Varying a nanobody against an acyl-CoA thioesterase

The surface covered by this nanobody, on a gammaproteobacterial acyl-CoA thioesterase, consisted of a largely hydrophobic helix face and the strands and loops beside it. All structures and outcomes described here were computed, and none was measured in an experiment.

Target sequence: MLHRSFDEARCQLNGKDEHMNALGGVHGGVIFSLADIAFAMACNAGDAPYTGLQADIRYMSGAKDRVLIATATKVGSSKKFAHYEVLITDGLNNRVALFTSTCYRLAP

Starting nanobody: QLQLVESGGGLVQAGGSMRLSCAASGTIIDYIMGWHRQAPGKQRELVAKIFLEVTAYDDSVKGRFTISRDNTKNTVYLQMNSLKVEDTAVYYCAAQLYYDPLLKYWGQGTQVTVSS

Predicted structure:
Amino acid sequence: MLHRSFDEARCQLNGKDEHMNALGGVHGGVIFSLADIAFAMACNAGDAPYTGLQADIRYMSGAKDRVLIATATKVGSSKKFAHYEVLITDGLNNRVALFTSTCYRLAP
Amino acid sequence: QLQLVESGGGLVQAGGSMRLSCAASGTIIDYIMGWHRQAPGKQRELVAKIFLEVTAYDDSVKGRFTISRDNTKNTVYLQMNSLKVEDTAVYYCAAQLYYDPLLKYWGQGTQVTVSS
Repeated sequence: MLHRSFDEARCQLNGKDEHMNALGGVHGGVIFSLADIAFAMACNAGDAPYTGLQADIRYMSGAKDRVLIATATKVGSSKKFAHYEVLITDGLNNRVALFTSTCYRLAP
Repeated sequence: QLQLVESGGGLVQAGGSMRLSCAASGTIIDYIMGWHRQAPGKQRELVAKIFLEVTAYDDSVKGRFTISRDNTKNTVYLQMNSLKVEDTAVYYCAAQLYYDPLLKYWGQGTQVTVSS
């Protein structure tokens, strides 16, 4: 009953000038950070704390506007591990990046 | 150790608005700040989270509720618009350190009652 996890987290970032590279696109580090934040929010939504063990990102396309949306989805789990995909889209629903990560359940 | 104190709850008519505040005893910039709620006889549920410029919302409140923060005042807000009777609950502020998720703190809660 008190054991509740967030199997999906949808996070939004409204880009500012400091988030942009010299060509007017969103910096890859900003996209990674958004994805990692969405992952952390999702895997720590329940009562048990989790720490990230792995992160990987594939940058697929540049964002067409300054709105970035990260959708974290649990794609597998076991007693101690949970595995997530985070799809990054822009405000026009273009697919910007795919992030994967695994988190590990910390013992209380 | 971080202490959290919620305020701003009370009675409001359906369709109305209310703003909750959560004052922290220390710096909140490194914490994922969140609002949760618990209706009588129900499980506590996540309402919204914020870390840096990134926000996330439960689908039931998306478009109606806005989470925000003021790092200089160490305060997090929840602006609740278009309130429904179903939003009636005790609202809790929570903070979880981004870099060490074992460090998680809760406030005492503030009652929100939406009357029809």

Residues are numbered sequentially along each chain, not by an antibody scheme, and every mutation was in the binder. Its CDR2 lay between the helix and the strand around target Q12, while CDR3 reached from the helix toward target P49 and L106. The starting design served as the first lead.

The first mutant combined I to K at position 50 with Q to K at position 96. I50 had grazed target M41, and Q96 had hydrogen-bonded to target N44. With these mutations, the binder was predicted to bind far less avidly. No reliable complex emerged, perhaps because the new charges suited this uncharged patch poorly.

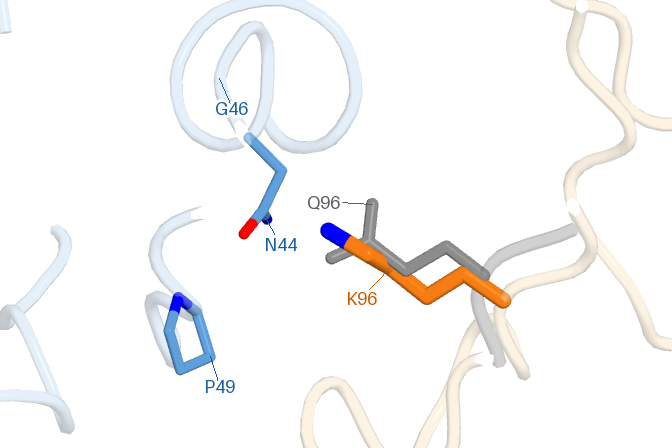
Q to K at position 96 near target N44, with the old side chain gray, the new one orange and target residues blue. These views use one predicted model apiece and draw its polar contacts as dashes; only those that persist from model to model count as bonds in the text.

Next came L to I at position 52 and A to N at position 56. L52 had brushed target I37, and A56 target R10, C11 and M41. As for this pair, the binder ended up far worse in predicted binding. Its placement was uncertain, but polar asparagine may have been unwelcome between two sulfur-containing side chains.

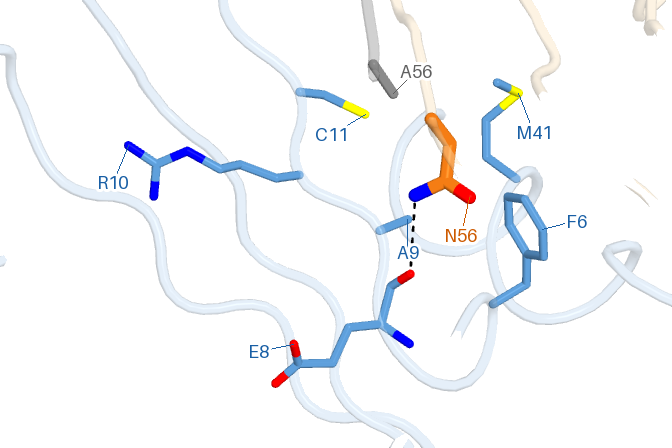
A to N at position 56 near target R10, C11 and M41.

E to M at position 53 was paired with P to F at position 101. E53 had formed a salt bridge with target K16, and P101 had nestled against target P49, Y50, T51 and L106. Against the current lead, the mutant was expected to lose heavily on binding. It found no dependable fit, possibly because phenylalanine overfilled the proline's niche.

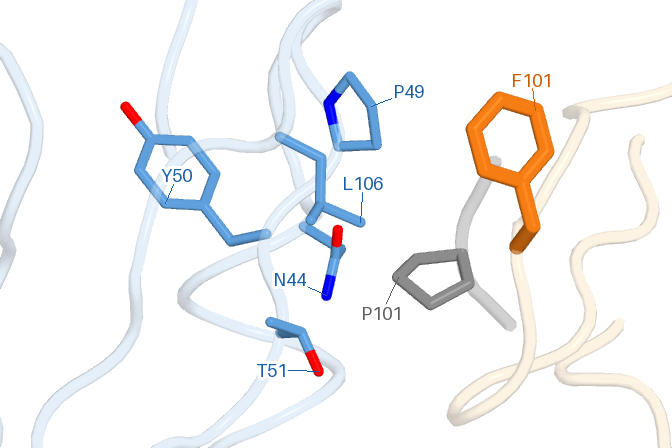
P to F at position 101, laid onto the earlier pose, near target P49, Y50 and T51.

Another mutant carried K to M at position 49 and Y to H at position 98. K49 had hydrogen-bonded to the backbone of target M41, and Y98 to target D36 while resting on I37 and A40. With both changes, predicted binding fell sharply. No convincing arrangement remained, and either hydrogen bond could have mattered.

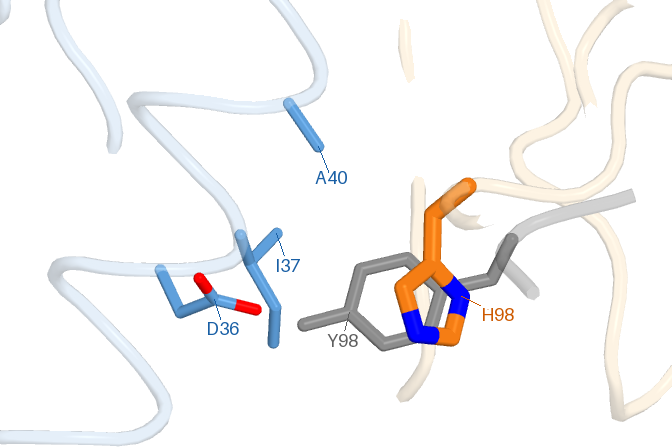
Y to H at position 98, laid onto the earlier pose, near target D36, I37 and A40.

A to M at position 56 lengthened a side chain that had scarcely reached target R10, C11 and M41. The binder ended up binding better in the model, and this mutant became the current lead. M56 lay against target A9, C11 and M41, probably filling nonpolar space between strand and helix. Binder K104 also gained a hydrogen bond to the backbone of target G46.

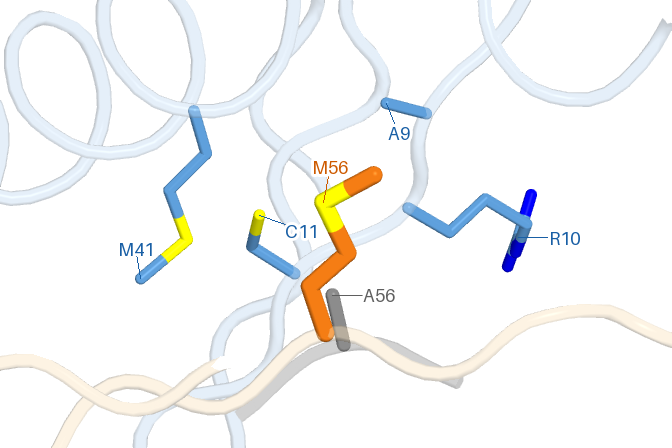
A to M at position 56 near target A9, C11 and M41.

P to L at position 101 replaced the ring seated against target P49, Y50, T51 and L106. Against the current lead, it lost badly on predicted binding. The complex could not be placed reliably, suggesting that proline's compact shape or its restraint of the loop was needed.

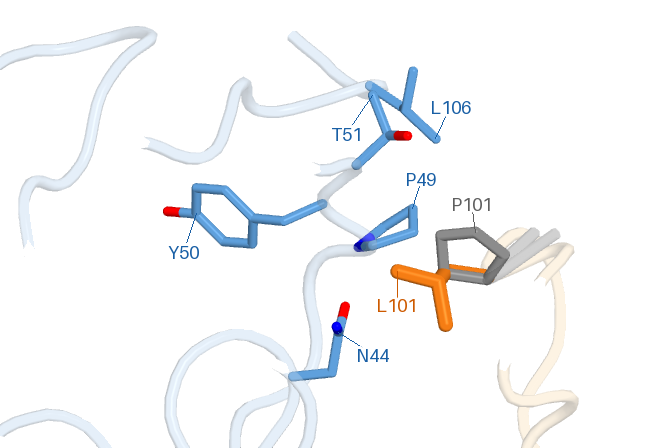
P to L at position 101 near target P49, Y50, T51 and L106.

E to Q at position 53 neutralized a residue that had paired with target K16 but also lay near the negative target E18. With glutamine, the binder was expected to bind much as before, and the lead stood. Q53 still touched K16, so the lost attraction and the relieved repulsion may have cancelled.

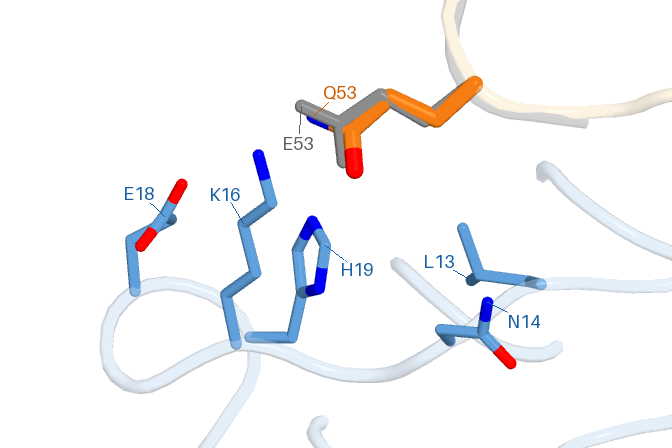
E to Q at position 53 near target K16 and E18.

E to G at position 53 removed that same side chain, alongside D to N at position 100, which had no lasting target contact. Predicted binding ended up better, and both mutations were kept. G53 only skimmed target Q12 and L13, and N100 remained unengaged. Binder L52 settled onto target I37, while binder K49 lost a hydrogen bond to the backbone of target N44. Glycine may have let CDR2 relax, though neither mutation was tested alone.

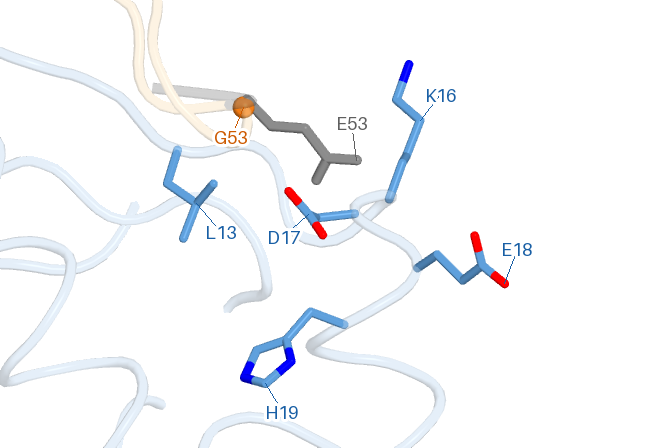
E to G at position 53 near target L13, K16 and E18.

I to P at position 50 came with L to I at position 102. I50 had lightly touched target M41, and L102 had leaned on target P49 and L106. Against the current lead, the pair was predicted to lose by a wide margin. No trustworthy complex formed, perhaps because proline distorted the strand entering CDR2.

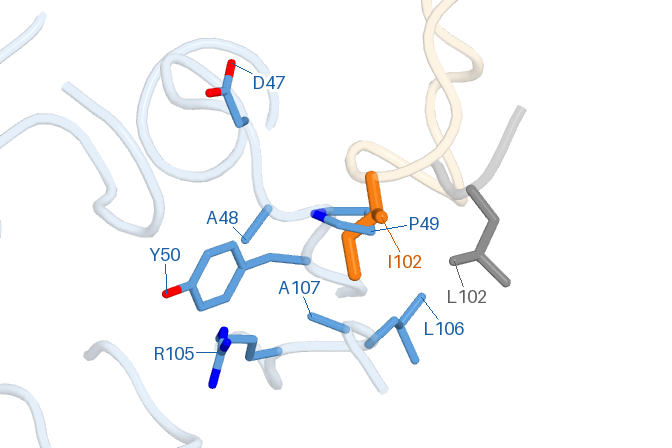
L to I at position 102, laid onto the earlier pose, near target P49 and L106.

K to V at position 49 and K to L at position 104 replaced two lysines, the first bonded to the backbone of target M41 and the second loosely touching target N44 and G46. With these mutations, modelled binding was far weaker. The binder's position was unresolved, and neither new side chain could have donated a hydrogen bond.

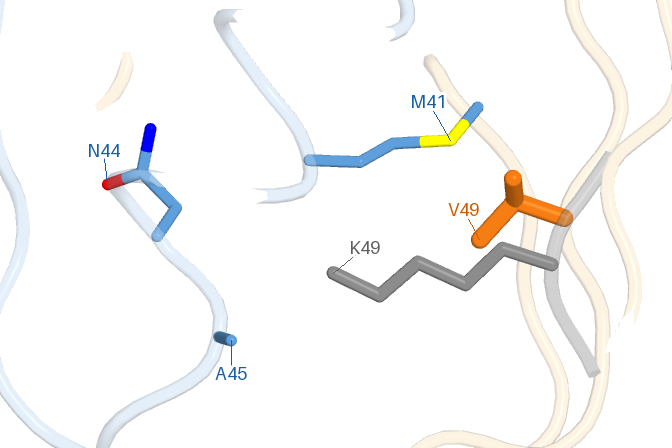
K to V at position 49 near target M41, N44 and A45.

F to H at position 51 exchanged the ring lying on target I37. The binder ended up with about the same predicted affinity, and phenylalanine stayed. H51 also covered I37, suggesting that either flat ring could serve.

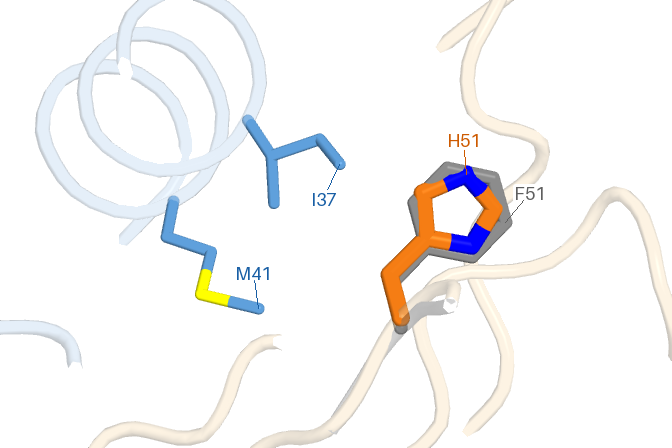
F to H at position 51 near target I37 and M41.

L to N at position 97 accompanied L to R at position 102. L97 had no persistent target partner, whereas L102 had touched target P49 and L106. Against the current lead, the mutant won on predicted binding and replaced it. N97 stayed out of contact, while R102 kept both neighbors and hydrogen-bonded to the backbone of L106. Arginine's nonpolar stem and polar tip plausibly helped, although N97 may have contributed indirectly.

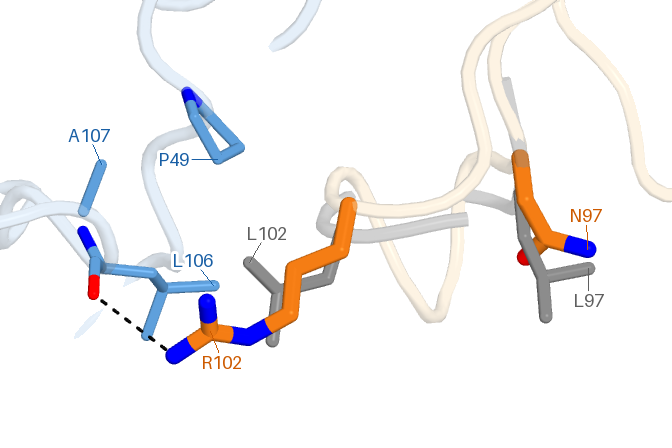
L to R at position 102 and L to N at position 97, with target P49, L106 and A107.

I to F at position 50 and L to Y at position 52 replaced residues that had grazed target M41 and rested on target I37, respectively. With these rings, the binder was expected to bind about as before, and neither was kept. F50 met M41 only lightly, as Y52 did target L13 and I37, so the added bulk apparently found little to grip.

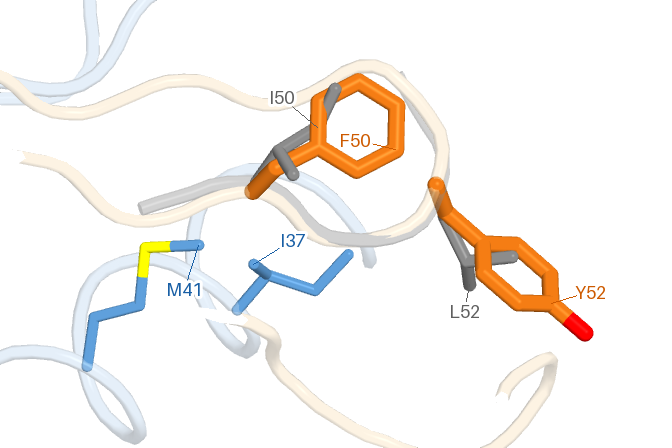
L to Y at position 52 and I to F at position 50, with target I37 and M41.

K to I at position 49 was joined by M to I at position 56. K49 had bonded to the backbone of target M41, and M56 had contacted target A9, C11 and M41. Computed binding ended up far worse. No clear binding mode survived, possibly because isoleucine lacked both lysine's amine and methionine's flexible reach.

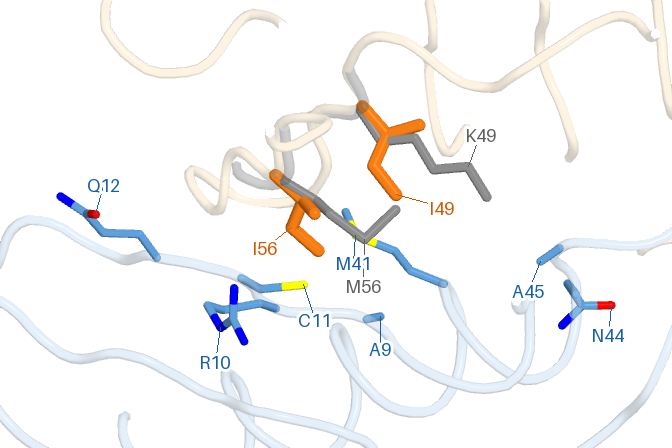
M to I at position 56 and K to I at position 49, laid onto the earlier pose, near target A9, C11 and M41.

L to M at position 52 came with T to Y at position 55. L52 had touched target I37, and T55 had shared a backbone hydrogen bond with target Q12. The pair beat the current lead on predicted binding and was carried forward. M52 retained I37, while Y55 kept the backbone bond, lay across Q12 and added hydrogen bonds to target Q12 and N14, a plausible source of the gain. Binder R102 shifted its bond to the backbone of target A107, and binder P101 left target L106.

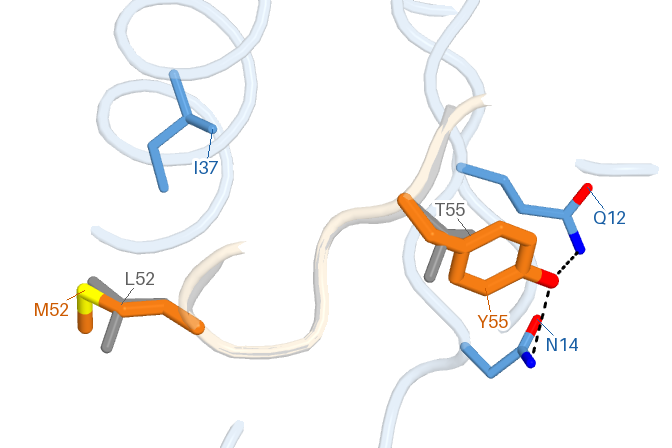
T to Y at position 55 and L to M at position 52, with target Q12, N14 and I37.

Y to F at position 55 and R to W at position 102 removed the groups bonded to target Q12, N14 and A107. With both mutations, predicted affinity was about the same, and the lead was unchanged. F55 kept the backbone bond and covered Q12 and N14, while W102 lay on target P49 and L106. Aromatic packing may have offset the missing hydrogen bonds.

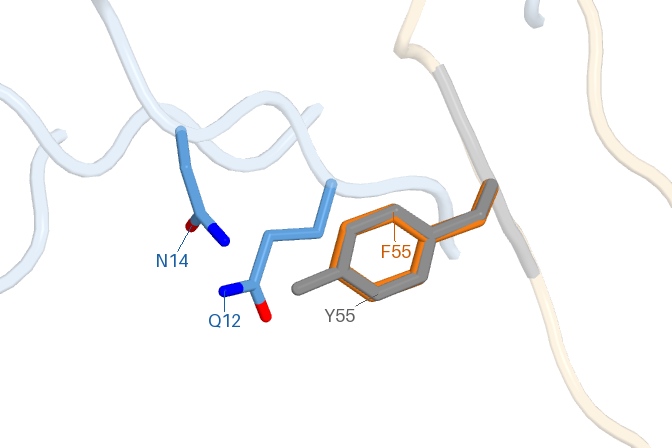
Y to F at position 55 near target Q12 and N14.

Y to K at position 55 and R to D at position 102 altered the same contacts with target Q12, N14 and A107. As for these substitutions, modelled binding ended up far worse. K55 held only the backbone bond, and D102 only target L106. Binder P101 regained L106, but binder M52 lost target I37. Reduced packing at both ends of the site was a likely cause.

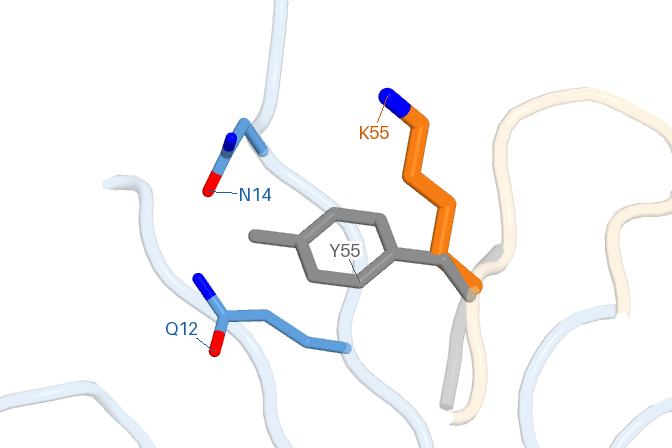
Y to K at position 55 near target Q12 and N14.

K to V at position 49 was combined with Y to H at position 98, replacing the hydrogen-bond partners of target M41 and D36. Against the current lead, the mutant lost heavily on predicted binding. V49 touched M41 without bonding, and H98 hardly reached target D36 and A40. Binder M52 lost target I37, binder V54 lost target L13, and binder Y55 lost its backbone bond to target Q12, suggesting that the shorter side chains loosened the wider interface.

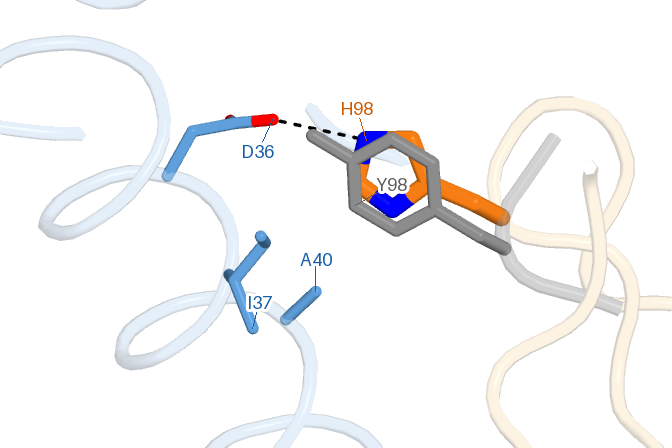
Y to H at position 98 near target D36, I37 and A40.

The best design carried M52, G53, Y55, M56, N97, N100 and R102. Its interface was modelled with confidence, and it was predicted to bind far better than the start.

Final nanobody: QLQLVESGGGLVQAGGSMRLSCAASGTIIDYIMGWHRQAPGKQRELVAKIFMGVYMYDDSVKGRFTISRDNTKNTVYLQMNSLKVEDTAVYYCAAQNYYNPRLKYWGQGTQVTVSS

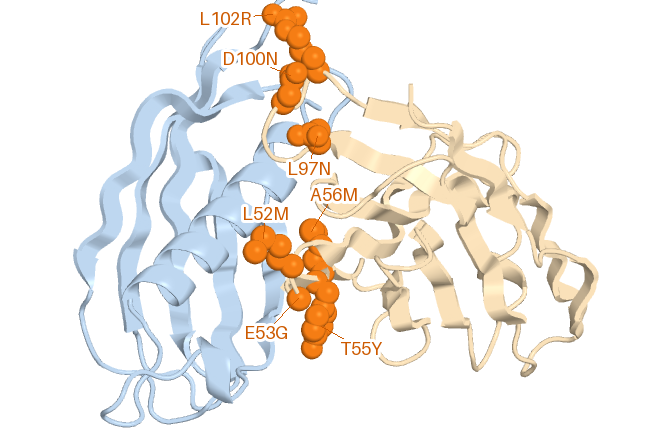
The final complex, with the target pale blue, the binder pale orange and side chains that differ from the start as orange spheres.

Overall, the predictions favored nonpolar cover for the target helix and neighboring strand, supplied by binder I32, M52, V54, a flat ring at 51 and a long, flexible side chain at 56. Around this patch they favored hydrogen bonds from binder K49, Q96 and Y98, although these were only ever mutated alongside other positions. They also favored proline at 101, an aromatic residue at 55, arginine or tryptophan at 102, and glycine at 53 together with asparagine at 100. They argued against enlarging position 101 and against combinations that removed the polar anchors, put lysine or proline at 50 or asparagine at 56, or paired lysine at 55 with aspartate at 102.